Mutating a nanobody against a bacterial DNA methyltransferase

The target was a bacterial DNA methyltransferase, or possibly one domain of it: MNIKNPRLTLDQRRELRRNQTKAEEILWKEVRARKLGVKFRRQYGIGPYILDFYAPSIKLAIEVDGRIHLKKEVQIKDRNRDAFLNRNEIHVLRIENEEIENELDKVLSKIKIELKLLDSK

The starting binder was this nanobody: EVQLVESGGGLVQPGGSLTLSCAASGSISSYFAMAWYRQAPGKKRELVAGIISGDYTAYMDSVKGRFTISRDNAKNSVYLQMNSLRAEDTAVYYCAAFLVTSGGDSEYWGQGTLVTVSS

Predicted structure:
Amino acid sequence: MNIKNPRLTLDQRRELRRNQTKAEEILWKEVRARKLGVKFRRQYGIGPYILDFYAPSIKLAIEVDGRIHLKKEVQIKDRNRDAFLNRNEIHVLRIENEEIENELDKVLSKIKIELKLLDSK
Amino acid sequence: EVQLVESGGGLVQPGGSLTLSCAASGSISSYFAMAWYRQAPGKKRELVAGIISGDYTAYMDSVKGRFTISRDNAKNSVYLQMNSLRAEDTAVYYCAAFLVTSGGDSEYWGQGTLVTVSS
Repeated sequence: MNIKNPRLTLDQRRELRRNQTKAEEILWKEVRARKLGVKFRRQYGIGPYILDFYAPSIKLAIEVDGRIHLKKEVQIKDRNRDAFLNRNEIHVLRIENEEIENELDKVLSKIKIELKLLDSK
Repeated sequence: EVQLVESGGGLVQPGGSLTLSCAASGSISSYFAMAWYRQAPGKKRELVAGIISGDYTAYMDSVKGRFTISRDNAKNSVYLQMNSLRAEDTAVYYCAAFLVTSGGDSEYWGQGTLVTVSS
């Protein structure tokens, strides 16, 4: 179910989508072609859900989320998605758009920590 | 160039606690990830905990709830508080620092500090 924030204007929704797409493209340039040592796929379908980026070999999903600042009730409604991912042993790293655009090196280091944790298995 | 010096290792009984410290010298930006690794005899070196800037932390599953990583950016230091220690935590613990950029990776290691958990 798509949950729309009714307080956003059409222009605000368009800007949010542009910023999310921009951040995803920036991150994709850095993770594609095994640049971090594992293969990532983008917009990966799994069950009824789509993951922004996913590395099947280590079951790491990366979620680029401009809605991290959304209200807690939206996060609670994602509980079924989180349960599905947990049941499938998928580890999820959530990263804000602004971090990707403004602190890319920090984001890449976060991803590398998660890769190193998962690779030790 | 970065140098890392660990301290705080030693012998402790099961259920006990230790605090490991790692002092970094040289230029370390807040974007460097700091981490603790460990290597037990006959085992591969494994990441125990990592921290970036002090607001992002990650832990291996077996230490969650028992170990806490923290960072003092003013002192260029990272700490690992180890509580409820078990025999399987016996290892040489290494401090590491790394930075991943589009231009390449930097990685630095300390010499290690021994933690022995034994009755």

The site lay mainly along a target helix, where hydrophobic Ile113 and Leu117 sat among Ser109, acidic Asp105 and Glu114, and four lysines, Lys106, Lys110, Lys112 and Lys116. The nanobody faced it with its three binding loops, CDR1 to CDR3, and part of its framework. Residues are numbered sequentially along each chain, not by an antibody scheme.

All structures and binding changes described here were computational predictions, not laboratory observations. Each mutant was made from, and compared with, the best design so far, called the template.

The first mutant had valine in place of Ile51 in CDR2 and serine in place of Val100 in CDR3. Ile51 had grazed target Ile113, while Val100 had rested against Leu108, Ser109 and Lys112, with a backbone hydrogen bond to Ser109. The mutant matched the template in silico and was not kept. Val51 still grazed Ile113, but Ser100 retained only Leu108, suggesting that the other contacts were dispensable.

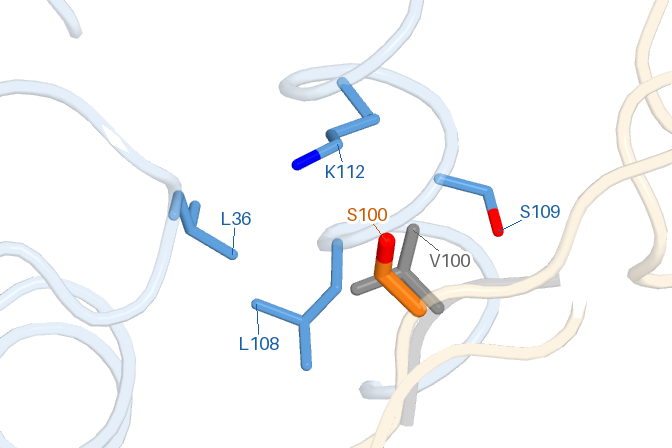
Serine in place of Val100 near target Leu108, Ser109 and Lys112, with the old side chain gray, the new one orange and target residues blue. Here and below, any dashes link polar atoms that lie close in one sampled model; the text goes by what most predictions agree on, which may be fewer bonds.

Next came glutamate in place of the same Val100, beside target Leu108, Ser109 and Lys112. This mutant underperformed badly in silico. It had no reliable bound pose, so its contacts were unknown. A negative charge may have been costly to bury beside a leucine.

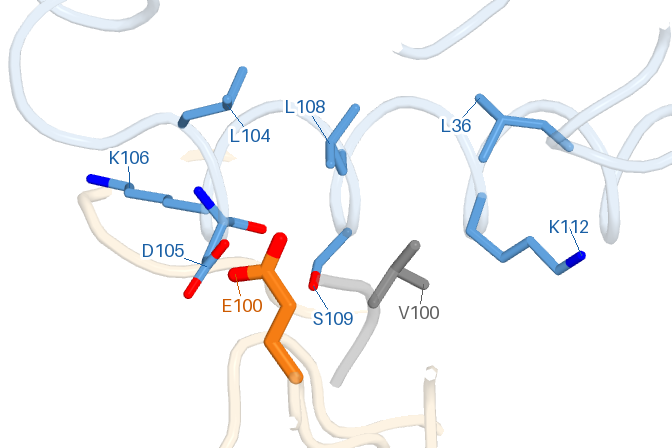
Glutamate in place of Val100, laid onto the template's pose near target Asp105, Leu108, Ser109 and Lys112.

Tryptophan was then put in place of the binder's own Asp105, a CDR3 residue that only brushed target Lys112. The mutant underperformed by a wide margin and could not be placed confidently on the target. Losing a negative charge near lysines, adding a bulky ring, or both could have been responsible.

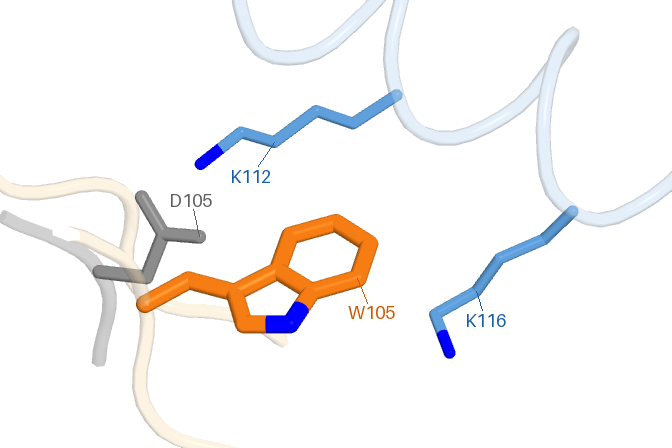
Tryptophan in place of binder Asp105, with target Lys112 and Lys116.

In CDR2, valine went in place of Ile52, which had contacted target Lys106, Ser109, Lys110 and Ile113. This mutant outperformed the template in silico and replaced it. Val52, one carbon smaller, kept Ser109 and Lys110. Elsewhere, binder Tyr31 reached target Asp105, Thr101 left that residue, and Val100 lost its hold on Ser109. The smaller side chain may have let the nanobody settle differently on the helix.

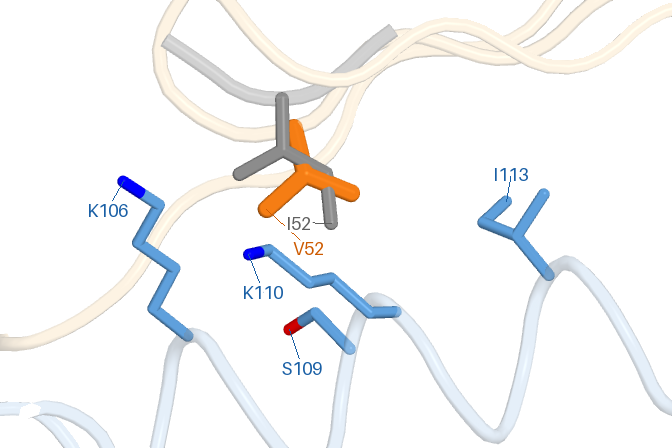
Valine in place of Ile52, with target Lys106, Ser109, Lys110 and Ile113.

The next mutant carried asparagine in place of Val100, which by now only skimmed target Asp105. It came out level with the template and was set aside. Asn100 leaned on target Lys112, while binder Glu107 lost a salt bridge to Lys116, changes that perhaps offset each other.

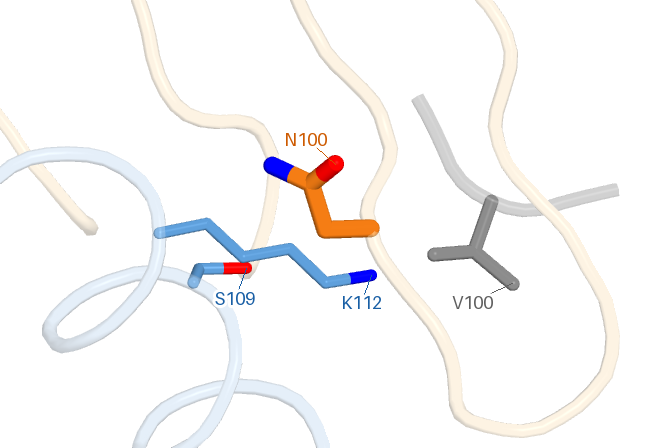
Asparagine in place of Val100 near target Ser109 and Lys112, with the old binder laid onto the new pose.

Two mutations followed together: asparagine in place of Phe32 in CDR1, and proline in place of Phe98 in CDR3. Phe32 had made no lasting target contact, and Phe98 had lain against target Lys116. The pair outperformed in silico, and both joined Val52 in the template. Asn32 just reached target Ser109 and Pro98 had no stable partner, so the contacts did not explain the gain. Proline restricts the backbone and might have shaped CDR3, but neither mutation was tested alone.

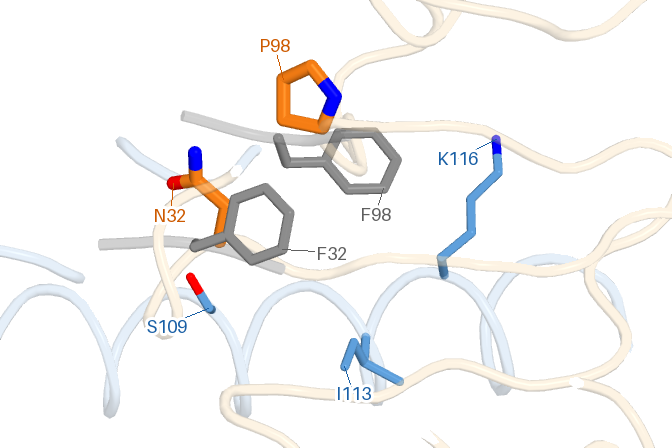
Proline in place of Phe98 and asparagine in place of Phe32, with target Ser109, Ile113 and Lys116.

CDR2 then received aspartate in place of Ser53 and phenylalanine in place of Tyr56. Ser53 had touched target Lys106, while Tyr56 had packed against Leu93 and Lys110 and hydrogen-bonded to Glu114. This mutant underperformed. Asp53 formed a salt bridge with Lys106, but binder Asp55 lost its own. Phe56 kept the packing and touched Glu114 without a hydrogen bond. Binder Ala33 also left target Ile113, though Asn32 and Tyr37 gained hydrogen bonds to the target. Possibly one salt bridge merely replaced another while a useful hydroxyl was lost.

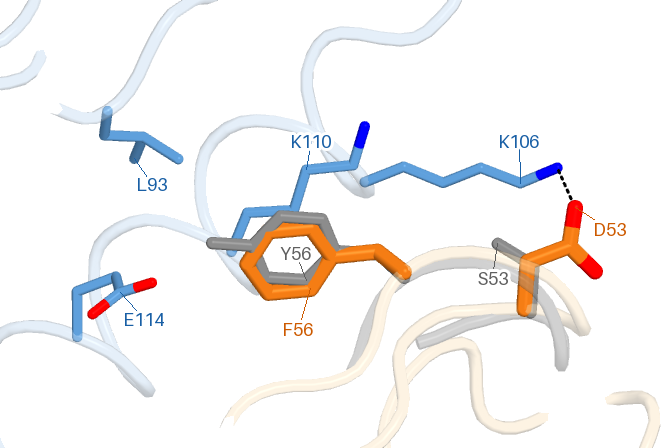
Phenylalanine in place of Tyr56 and aspartate in place of Ser53, with target Leu93, Lys106, Lys110 and Glu114.

Another mutant combined phenylalanine in place of Tyr31 in CDR1 with aspartate in place of Gly54 in CDR2. Tyr31 had packed against target Glu103 and Lys106, with a hydrogen bond to Glu103 and a backbone one to Ser109; Gly54 had no regular partner. Performance in silico was about unchanged, and the template stayed. Neither new residue engaged the target, and the Ala33 contact and Asp55 salt bridge disappeared. New hydrogen bonds, from Asn32 to target Ser109 and the Asp105 backbone and from Tyr37 to target Lys116, may have compensated.

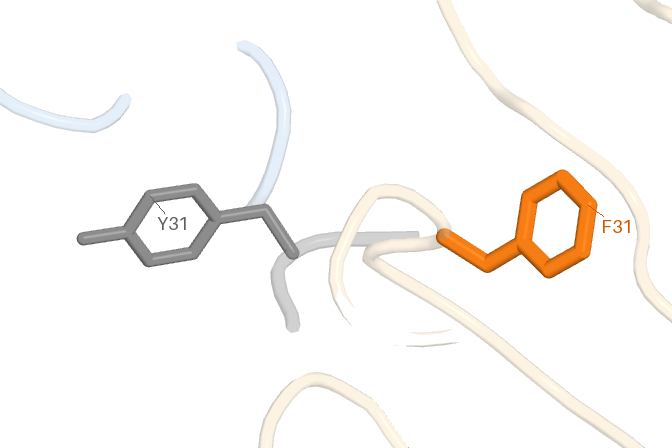
Phenylalanine in place of Tyr31, with the old binder laid onto the new pose and no target residue close enough to draw.

Phenylalanine in place of Tyr31 was next paired with serine in place of Thr101, a CDR3 residue in faint contact with target Lys112. This mutant tied with the template and was not adopted. Neither new residue held the target, and Ala33 and Asp55 lost the same contacts. Asn32 made the same hydrogen bonds and binder Ala58 met target Ile113, plausibly balancing the losses.

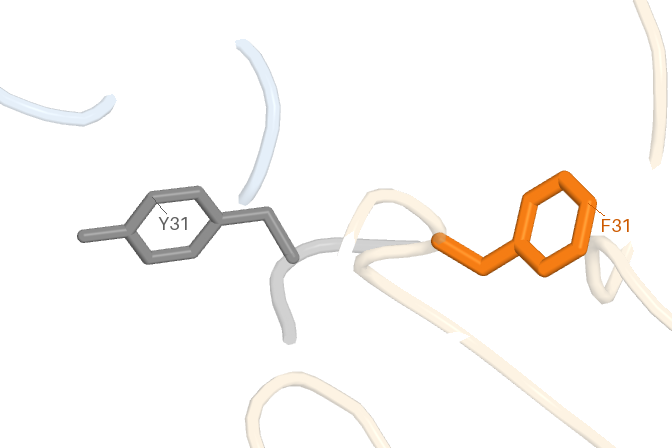
Phenylalanine in place of Tyr31 in the Ser101 mutant, with the old binder overlaid and no target residue within drawing range.

Leucine went in place of Ala33, the CDR1 residue resting on target Ile113. The result was on a par with the template, which was retained. Leu33 kept that contact, and binder Leu47 and Ala58 also closed on Ile113. There seemed to be room for a larger hydrophobic group, but no predicted benefit.

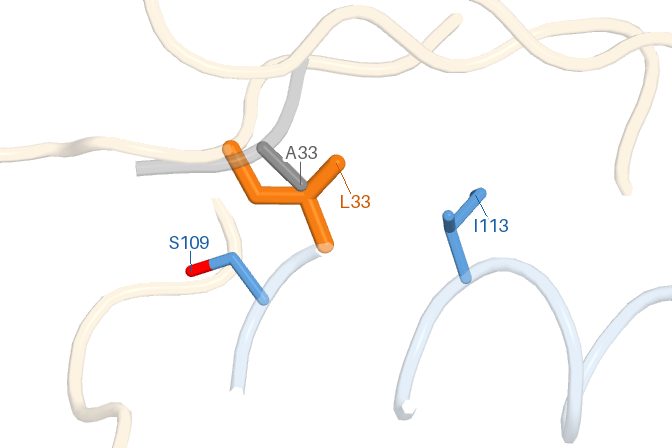
Leucine in place of Ala33, with target Ser109 and Ile113.

The following mutant had leucine in place of Tyr31 and glutamate in place of Tyr56, the hydrogen-bond partners of target Glu103 and Glu114 respectively. It underperformed severely in silico, and no trustworthy pose emerged. Glu56 would have removed a ring and brought a like charge toward Glu114, although Leu31 could also have contributed.

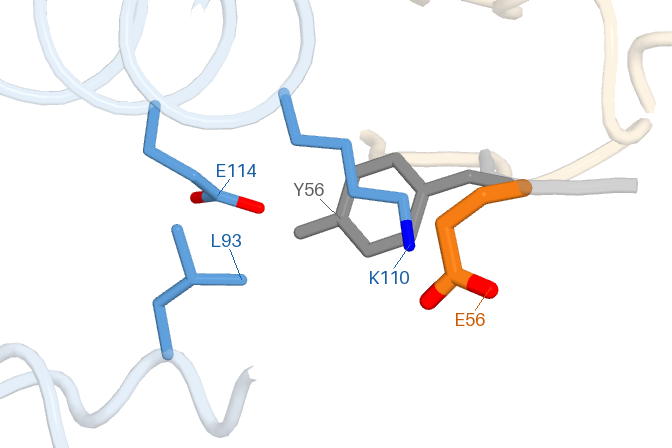
Glutamate in place of Tyr56, laid onto the template's pose near target Leu93, Lys110 and Glu114.

Arginine was tried in place of Ala58 in CDR2, which had lightly touched target Ile113, Glu114 and Leu117. The mutant performed much like the template and was not carried forward. Arg58 packed against all three and formed a salt bridge with Glu114, while Ala33 lost Ile113. The cost of ordering and desolvating a long, charged side chain may have cancelled the gains.

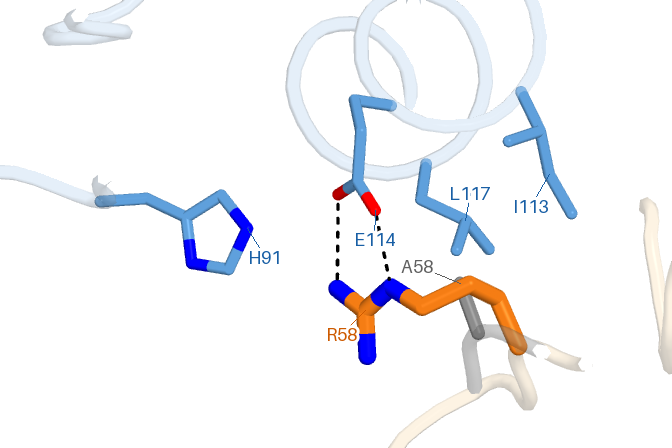
Arginine in place of Ala58, with target His91, Ile113, Glu114 and Leu117.

Phenylalanine in place of Tyr31 was then tested alone, removing the hydroxyl from the partner of target Glu103, Lys106 and Ser109. It matched the template in silico, and tyrosine stayed. Phe31 made no persistent contact, and the Ala33 packing and Asp55 salt bridge again vanished. Tyr31 apparently mattered less in this template than its contacts suggested.

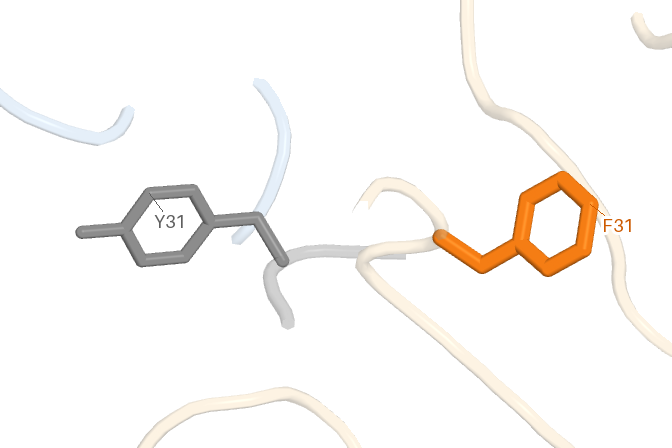
Phenylalanine alone in place of Tyr31, with the old binder overlaid and no target residue near enough to show.

Serine in place of Thr101, at the edge of target Lys112, was also tested alone. This mutant outperformed in silico and became the template. Ser101 lay against Leu36 in a target loop, and Val100 gained a backbone hydrogen bond to target Lys116. Losing a methyl group may have let CDR3 reseat. The same mutation had brought no gain alongside Phe31, so its benefit seemed to depend on Tyr31.

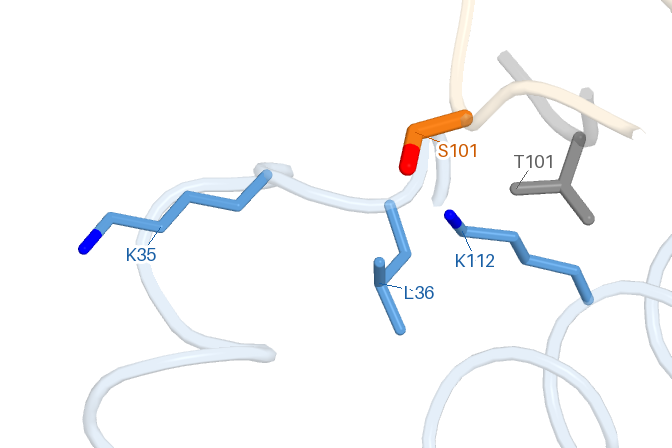
Serine in place of Thr101 near target Lys35, Leu36 and Lys112, with the old binder laid onto the new pose.

Leucine in place of Asn32 came with glutamine in place of Val52. Asn32 had grazed target Ser109, and Val52 had sat against Lys106, Ser109 and Lys110. The mutant greatly underperformed, leaving no dependable pose to inspect. A longer, polar residue may have fitted poorly at position 52, but the two effects could not be separated.

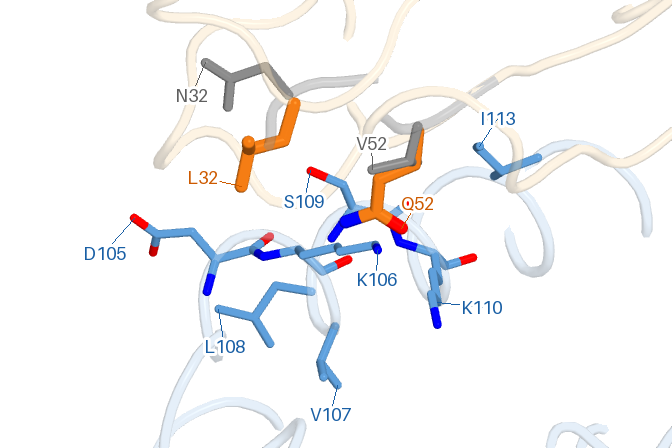
Glutamine in place of Val52 and leucine in place of Asn32, laid onto the template's pose near target Lys106, Ser109 and Lys110.

Aspartate in place of Tyr56 was combined with tyrosine in place of Val100. Tyr56 had engaged target Leu93, Lys110 and Glu114, and Val100 had its backbone bond to Lys116. In silico, this pair underperformed heavily, and its placement was uncertain. A second setback with an acid at position 56 was consistent with repulsion from Glu114, though bulky Tyr100 was another possible cause.

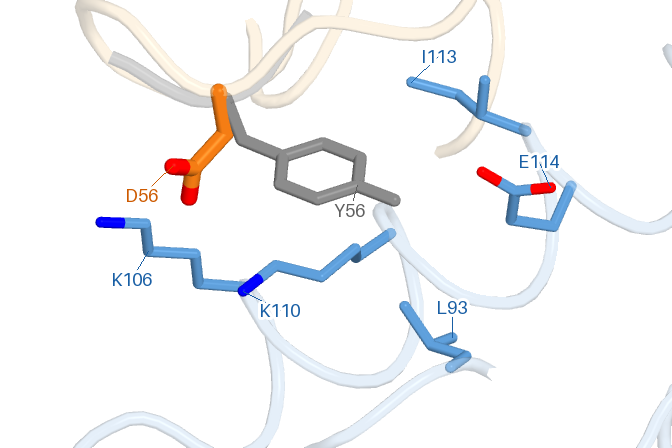
Aspartate in place of Tyr56, with target Leu93, Lys110 and Glu114.

Threonine in place of Ala33 was paired with tryptophan in place of Ser53, where the old residues had touched target Ile113 and Lys106 respectively. The mutant underperformed the template. Thr33 lost Ile113 and only brushed Ser109, while Trp53 stayed on Lys106. Val100 gained packing against target Lys116, but Tyr31 lost target Glu103 and Asp105. Added polarity at 33 or bulk at 53 may have displaced CDR1.

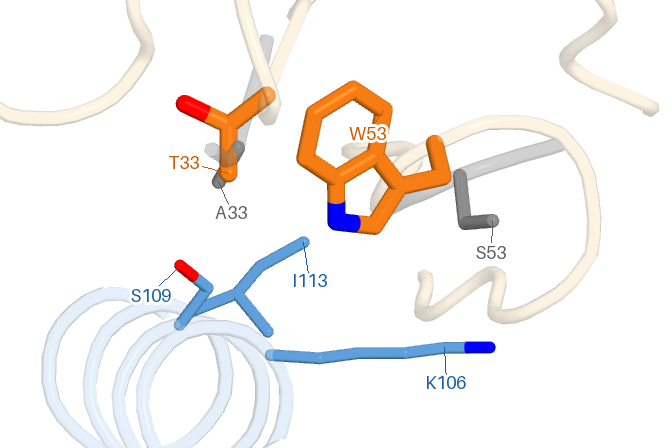
Tryptophan in place of Ser53 and threonine in place of Ala33, with target Lys106, Ser109 and Ile113.

The best design carried Asn32, Val52, Pro98 and Ser101, had a confidently predicted interface, and far outperformed the starting nanobody in silico: EVQLVESGGGLVQPGGSLTLSCAASGSISSYNAMAWYRQAPGKKRELVAGIVSGDYTAYMDSVKGRFTISRDNAKNSVYLQMNSLRAEDTAVYYCAAPLVSSGGDSEYWGQGTLVTVSS

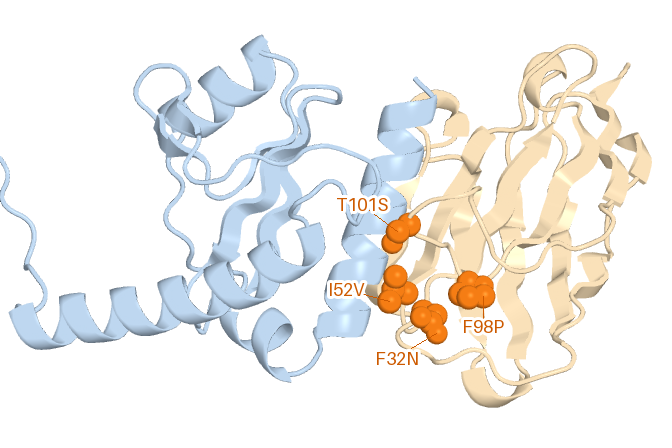
The whole final complex, with the target pale blue, the binder pale orange and side chains that differ from the start as orange spheres.

Overall, the predictions favored hydrophobic packing along the target helix, ringed by polar partners. Binder Ala33, Leu47 and Leu99 covered target Ile113, Lys116 and Leu117. Binder Asp55, Asp61 and Asp105 formed salt bridges with target Lys106, Lys121 and Lys116 respectively. Tyrosines at 31 and 56 each offered a ring for packing and a hydrogen bond to a target glutamate, although phenylalanine was tolerated at 31.

The predictions also favored compact side chains, valine at 52 and serine at 101, along with Asn32 and Pro98 as a pair. They disfavored glutamate at binder position 100 and tryptophan at 105. Less certainly, because these came in pairs, they argued against replacing Tyr56, especially with an acid, and against Leu32 with Gln52 or Thr33 with Trp53. Extra contacts from larger residues at 33 or 58 did not by themselves improve predicted binding.